Researcher: The target is tyrosine recombinase XerC from Bacteroides clarus: MQTNLKLLFYLKRTEVKQDGTCPLMGRITIGKTVAQFSAKLTVPLFLWDARAGKLSGKSKQAVEINQALDRINVSIHSHYLQIMGLKGRITATEVKNAFQGIASAQETLVNYFARHNEEFGKRVGINREASTAEQYNISLNHLIRFIGKKYKVSDIPFSKLDLSFIESFDFYLRVELQRMPQTILGIVRHVRKMIKLAIGEGIITCDPFEGYTPVMERKVYVCVQSIIREISNIKSYVIYLKIN

The starting nanobody, numbered sequentially, is: EVQLLESGGGEVQPGGSLRLSCAASGFLFWIYAMSWYRQAPGKQREWVSTITVLDKTYYAESVKGRFTISRDNAKNTLYLQMSSLRAEDTAVYYCAKAERRLVDGPPEDSEFKYWGQGTLVTVKP

Co-folded model of the target and the binder:
Amino acid sequence: MQTNLKLLFYLKRTEVKQDGTCPLMGRITIGKTVAQFSAKLTVPLFLWDARAGKLSGKSKQAVEINQALDRINVSIHSHYLQIMGLKGRITATEVKNAFQGIASAQETLVNYFARHNEEFGKRVGINREASTAEQYNISLNHLIRFIGKKYKVSDIPFSKLDLSFIESFDFYLRVELQRMPQTILGIVRHVRKMIKLAIGEGIITCDPFEGYTPVMERKVYVCVQSIIREISNIKSYVIYLKIN
Amino acid sequence: EVQLLESGGGEVQPGGSLRLSCAASGFLFWIYAMSWYRQAPGKQREWVSTITVLDKTYYAESVKGRFTISRDNAKNTLYLQMSSLRAEDTAVYYCAKAERRLVDGPPEDSEFKYWGQGTLVTVKP
């Protein structure tokens, strides 16, 4: 396997500031494709070591900026490997977009849901209720936060959805957010609505959540906390602690 | 229609503080990354700060530690808390909205295609 990824940091010398600092750019090269991006860093010209691709010296500024450059480098390589593992080929623009958190052209769950909610919102006051639009947006917010927490990204491709995804989302809502079963059911129903719509549009062919059975019981966790908490975890469900 | 309306600018002494606000309407506010930019007289517009969809924050080095970006999604309002202000912070400050949904990293300046009219901040020398 040959890695064809090259990352170069360089100064944007056309925008040197009057105090002798200059914006820093990055350039991603993969085969014959190239993409450039702003590193969102401004560095002193005097300290820039073009051969090393970093600031020289051991000042606090140099250390902090060089650590930021290292984090960018690690992130770019991580995205490169992830995309290569999924597709077997990639372009520099795809890696740049992934680094910047910009969704690919492939249909993804959160972007589909977000598009749905924006279109739904345009109809409020015509043939849709404002309270329904708000409920979809609450569900979308929970979904984004879950994906961000578990997967460290803002979206997931439909092709990556499976039973484990929806079960983990249920656990997040029930255990981490401590939402009531009726609320969880409503949120999950909105996610399943997006799946139904995506099937109707031919984006996916079958329900990736087949076999999911939400737990409708809420444990009355209550107030008998001290003993029952040590024997079982009440806020979730008896089955969890008792192997159910 | 996307609308961004900045406010909170004014005159302040060096070392002082101001809080800028940007009221947003016409779009689903919280799913877009939002940024502050500024333009001093006779200079190019420069990036100041970005807050992303998952509330990651990014700052220009010149303002890091002095400025704080935040937002209130219930009020559709973006904020910039500025402290330890210096003469070089004098500029018109602009609120900007990313074009694409769900941006959760440090996007290029070209991503921000929707802008407000700006609010003037003057730090007296």

Modeller: Every structure and binding outcome here is predicted, not measured.

Researcher: Is p.Ile31Val + p.Pro107Leu + p.Asp109Glu better, worse or the same for binding?

Modeller: Better, by prediction, so it becomes the parent. In CDR1, Ile31 rests against target Glu118, whereas Val31 only grazes target Ala114, Leu140 and Ile144. The CDR3 changes give up a backbone hydrogen bond and a salt bridge to target Lys40. These losses don't explain the gain.

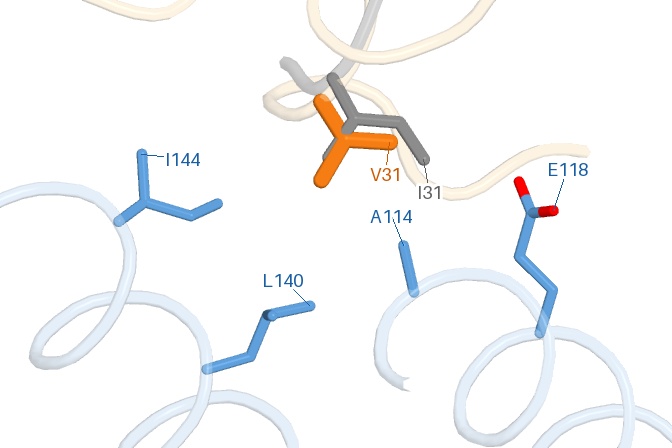
The p.Ile31Val change, old side chain gray and new orange, with target Ala114, Glu118, Leu140 and Ile144 in blue. These views use one predicted model apiece and draw its polar contacts as dashes; the text goes by what most predictions agree on, which may be fewer bonds.

Researcher: Would I regret ordering p.Trp30Glu + p.Leu54Glu + p.Arg101His?

Modeller: Probably; predicted binding is far worse. In the parent, Trp30 lies against the target helix bearing Leu140 and Ile144, Leu54 meets target Gly148, and Arg101 forms a salt bridge with target Glu118. The variant can't be placed reliably. Putting charge at hydrophobic positions and removing Arg101's charge could both hurt.

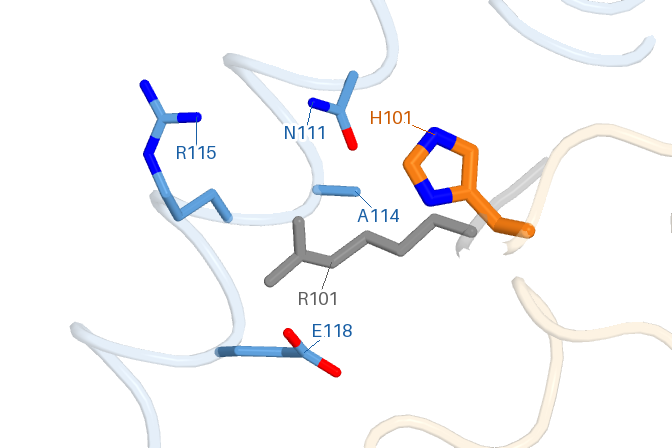
The p.Arg101His change, laid onto the parent's pose, with target Asn111, Ala114, Arg115 and Glu118.

Researcher: If we swap in p.Lys56Ile, does the binder hold on any differently?

Modeller: Yes, it is predicted to hold on better and becomes the parent. In CDR2, Lys56 has no steady partner, while Ile56 packs against target Arg71, perhaps helped by removing a positive charge near that arginine. Binder Asp104 also gains a hydrogen bond to target His79, and binder Gly105 a backbone bond to target Phe99.

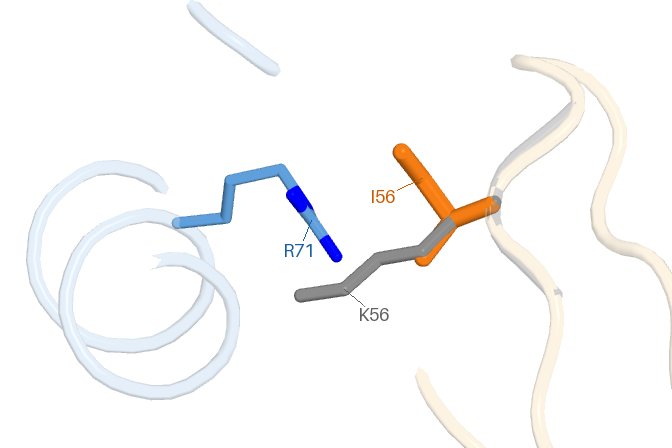
The p.Lys56Ile change beside target Arg71, with the old binder laid onto the new pose.

Researcher: True or false: p.Val31Ser + p.Val103Phe weakens binding.

Modeller: True, it is predicted to be far weaker, with no dependable binding arrangement. The parent's Val31 touches target Ala114, and its Val103, in CDR3, touches target Gln100. Serine may be too polar or phenylalanine too bulky.

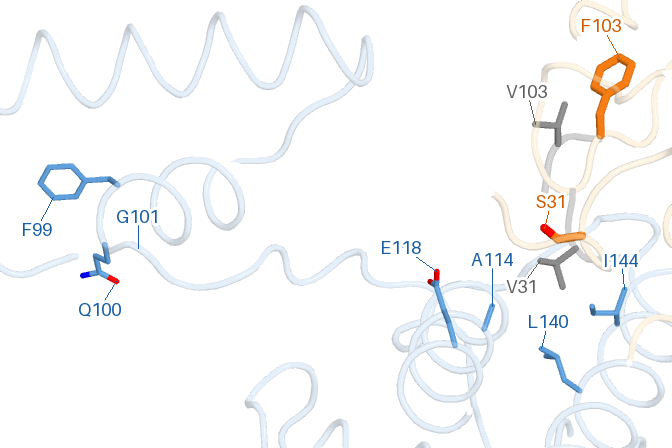
The p.Val31Ser + p.Val103Phe changes, with target residues including Gln100 and Ala114.

Researcher: How does p.Ile56Arg + p.Arg100Ser compare with the parent?

Modeller: Its computed binding is worse. Arg56 only brushes target Lys152, leaving target Arg71, and Ser100 loses arginine's packing against the target loop at Gly101 and Ile102. The binder shifts, and its Asp104 loses the bond to target His79. Either change could be responsible.

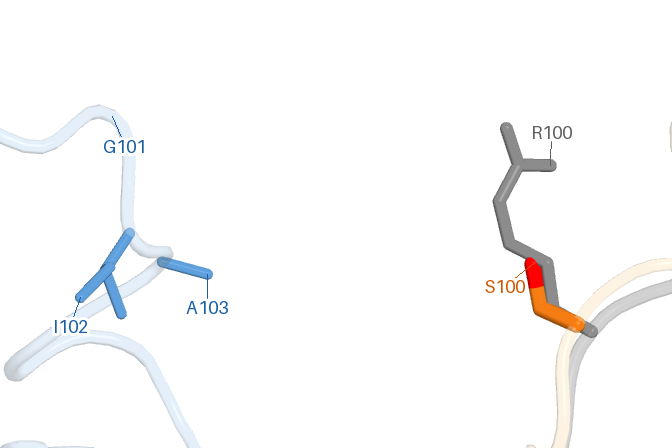
The p.Arg100Ser change, with target Gly101, Ile102 and Ala103.

Researcher: Is p.Tyr32Pro + p.Leu54Val + p.Leu107Ile an order I'd regret?

Modeller: Probably; modelled binding falls sharply, leaving the binder's position uncertain. The parent's Tyr32 hydrogen-bonds to target Glu118, its Leu54 meets target Gly148, Val153 and Ser154, and its Leu107 hardly reaches the target. Proline removes the hydroxyl and may distort CDR1, while valine has less reach than leucine.

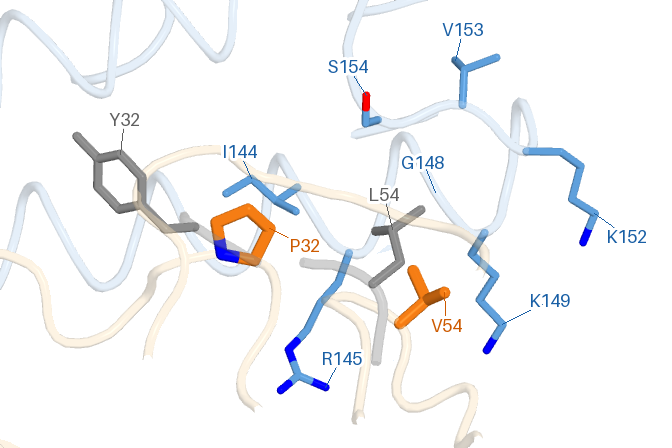
The p.Tyr32Pro + p.Leu54Val changes, with target residues including Gly148, Val153 and Ser154.

Researcher: Does p.Arg100Met + p.Val103Tyr alter the binder's hold?

Modeller: Yes, it is predicted to lose much of its hold, with no reliable placement. The parent's Arg100 and Val103 lie along target Gln100 to Ile102. This is another setback involving an aromatic at binder position 103, which suggests crowding, although losing Arg100 may matter too.

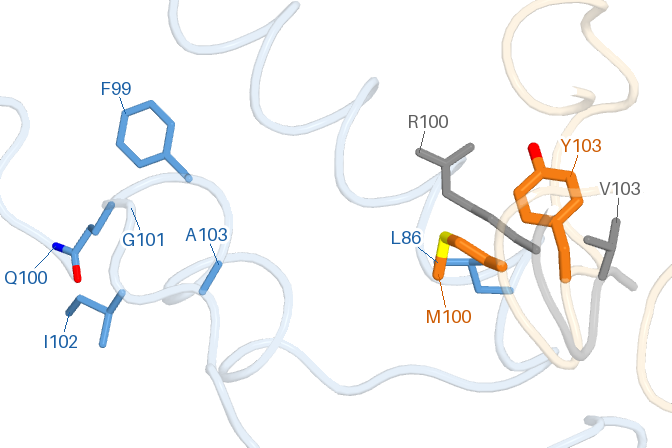
The p.Arg100Met + p.Val103Tyr changes, with target residues including Gln100, Gly101 and Ile102.

Researcher: True or false: p.Ile56Gln + p.Arg101Tyr + p.Val103Thr makes a weaker binder.

Modeller: True, far weaker by prediction, and its contacts are uncertain. Tyrosine cannot reproduce Arg101's salt bridge to target Glu118. The other changes make the side chains that meet target Arg71 and Gln100 more polar, so the cause may be shared.

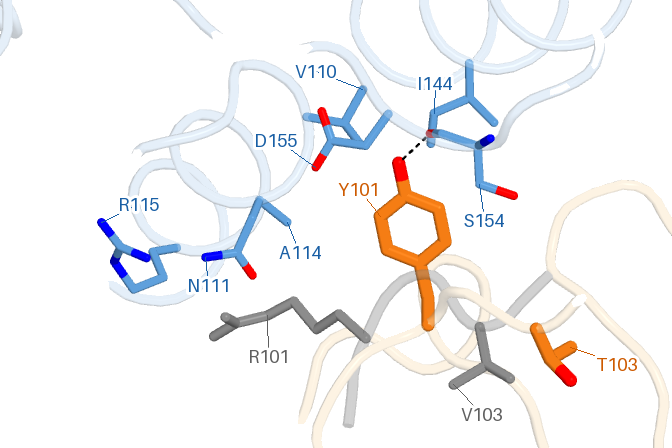
The p.Arg101Tyr + p.Val103Thr changes, with target residues including Asn111, Ala114 and Arg115.

Researcher: Is p.Trp30Phe + p.Leu102Ile better, worse or the same?

Modeller: Better, as modelled, and it becomes the parent. Phe30 keeps tryptophan's contacts with target Asn137, Leu140, Asn141 and Ile144, so a smaller ring appears sufficient. In CDR3, Ile102 still meets target Val110, Ser154 and Asp155, but loses Asn111 and the backbone bond to Ser154. Binder Leu54 gains packing with target Ile144, while binder Ile56 leaves target Arg71. Neither change can take sole credit.

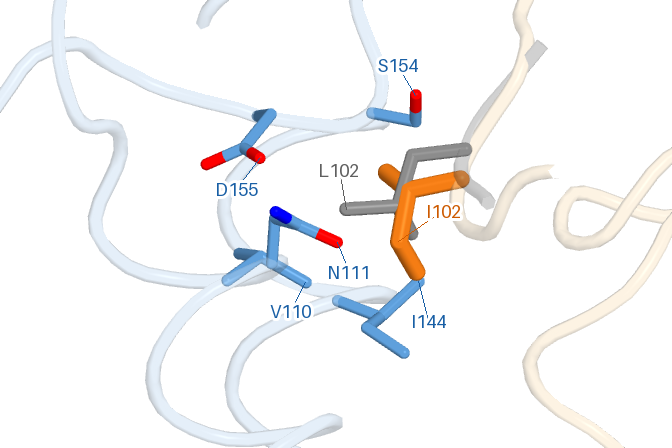
The p.Leu102Ile change, with target Val110, Asn111, Ile144, Ser154 and Asp155.

Researcher: Would I be sorry to order p.Tyr32Lys + p.Asp55Tyr?

Modeller: Probably; expected binding is far worse, with no convincing complex. The changes remove Tyr32's ring and hydroxyl from target Glu118, and Asp55's salt bridge from target Arg145. Lysine could in principle pair with glutamate, but it doesn't rescue this combination.

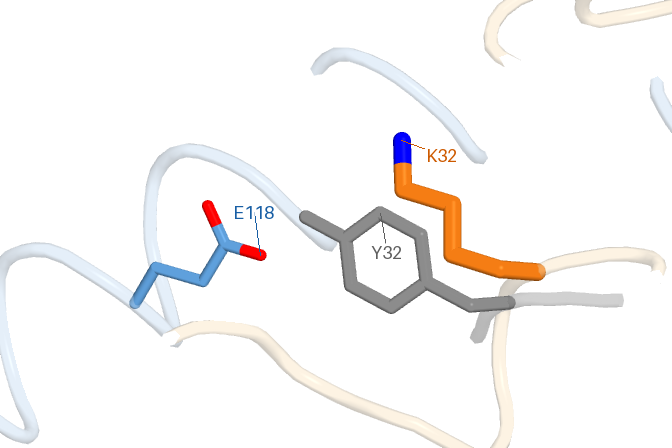
The p.Tyr32Lys change, with target Glu118.

Researcher: With p.Arg101Leu alone, is the grip any different?

Modeller: Yes, the predicted grip weakens. Arg101 hydrogen-bonds to target Asn111, lies along Ala114 and Arg115, and pairs with Glu118. Leucine merely packs against Asn111. Arginine's reach and polar bonds seem to outweigh any repulsion from target Arg115.

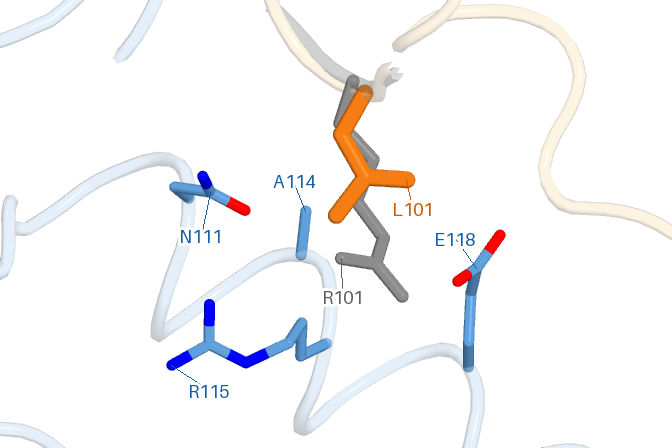
The p.Arg101Leu change, with target Asn111, Ala114, Arg115 and Glu118.

Researcher: True or false: p.Ile102Asn weakens the binder.

Modeller: False; predicted binding barely shifts, and the parent stays. Asn102 still packs against target Val110 and Asp155, adding a hydrogen bond to Asp155 and a backbone bond to Ser154. These may compensate for its lower hydrophobicity.

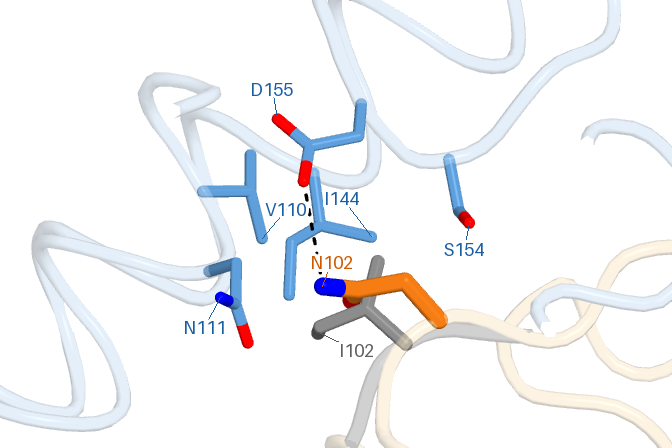
The p.Ile102Asn change, with target residues including Val110, Ser154 and Asp155.

Researcher: Where does p.Asp55Tyr + p.Glu108Asn stand against the parent?

Modeller: It is predicted to bind worse. Tyr55 only skims target Arg145, where aspartate forms a salt bridge. Binder position 108 scarcely reaches target Gln100 either way, so the lost charge pair is the likelier cause, though it isn't isolated.

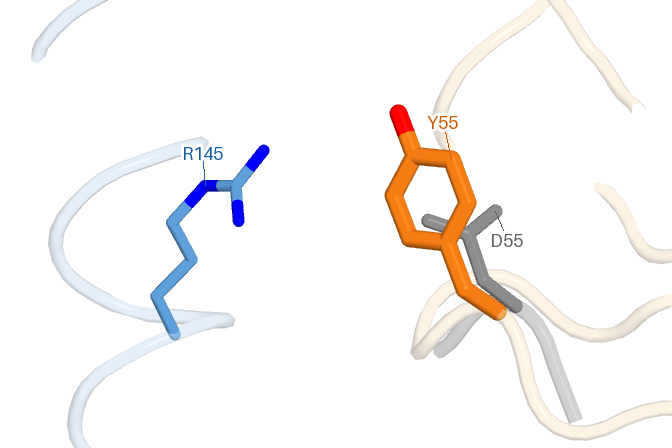
The p.Asp55Tyr change, with target Arg145.

Researcher: Would I regret p.Asp104Met, binding-wise?

Modeller: Probably; computed binding gets far worse. In CDR3, Asp104 hydrogen-bonds to target His79 and to both the side chain and backbone of target Ser154. Methionine keeps the packing against target Val153 and Ser154 but loses those bonds, suggesting that this site needs a polar acceptor.

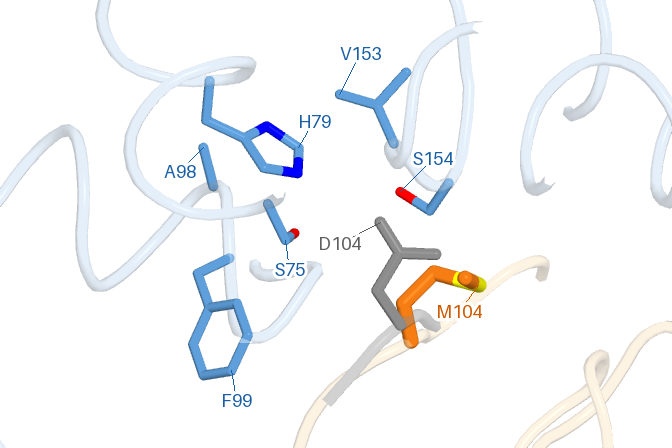
The p.Asp104Met change, with target residues including His79, Val153 and Ser154.

Researcher: Which design ranks best overall?

Modeller: The one carrying p.Trp30Phe + p.Ile31Val + p.Lys56Ile + p.Leu102Ile + p.Pro107Leu + p.Asp109Glu, predicted to bind far better than the start: EVQLLESGGGEVQPGGSLRLSCAASGFLFFVYAMSWYRQAPGKQREWVSTITVLDITYYAESVKGRFTISRDNAKNTLYLQMSSLRAEDTAVYYCAKAERRIVDGPLEESEFKYWGQGTLVTVKP

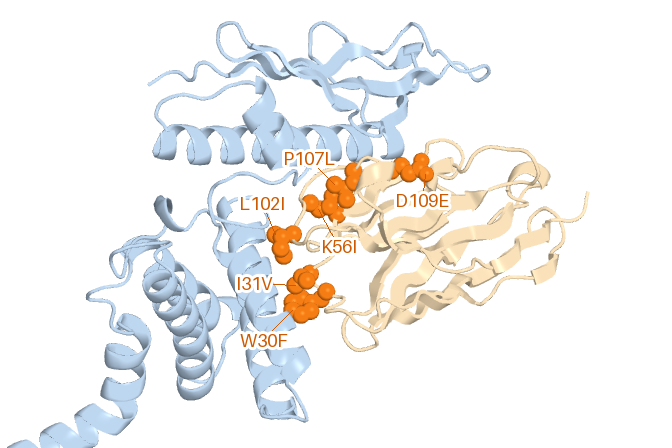
The final complex, target pale blue and binder pale orange, with side chains that differ from the start as orange spheres.

Researcher: What does this target want from a binder?

Modeller: The predictions most clearly favor two polar anchors in CDR3: Asp104 for target His79 and Ser154, and Arg101 for target Asn111 and Glu118. They also prefer isoleucine to lysine at binder position 56, although its contact doesn't persist, and accept isoleucine or asparagine at 102.

Combined changes suggest, less firmly, an aromatic at binder position 30 against target Leu140 and Ile144, Tyr32 for target Glu118, Leu54 near target Gly148, Asp55 opposite target Arg145, and Arg100 along target Ile102. The predictions argue against hydrophobic replacements for either anchor and, more tentatively, against acids at binder positions 30 and 54 or bulky rings at 103.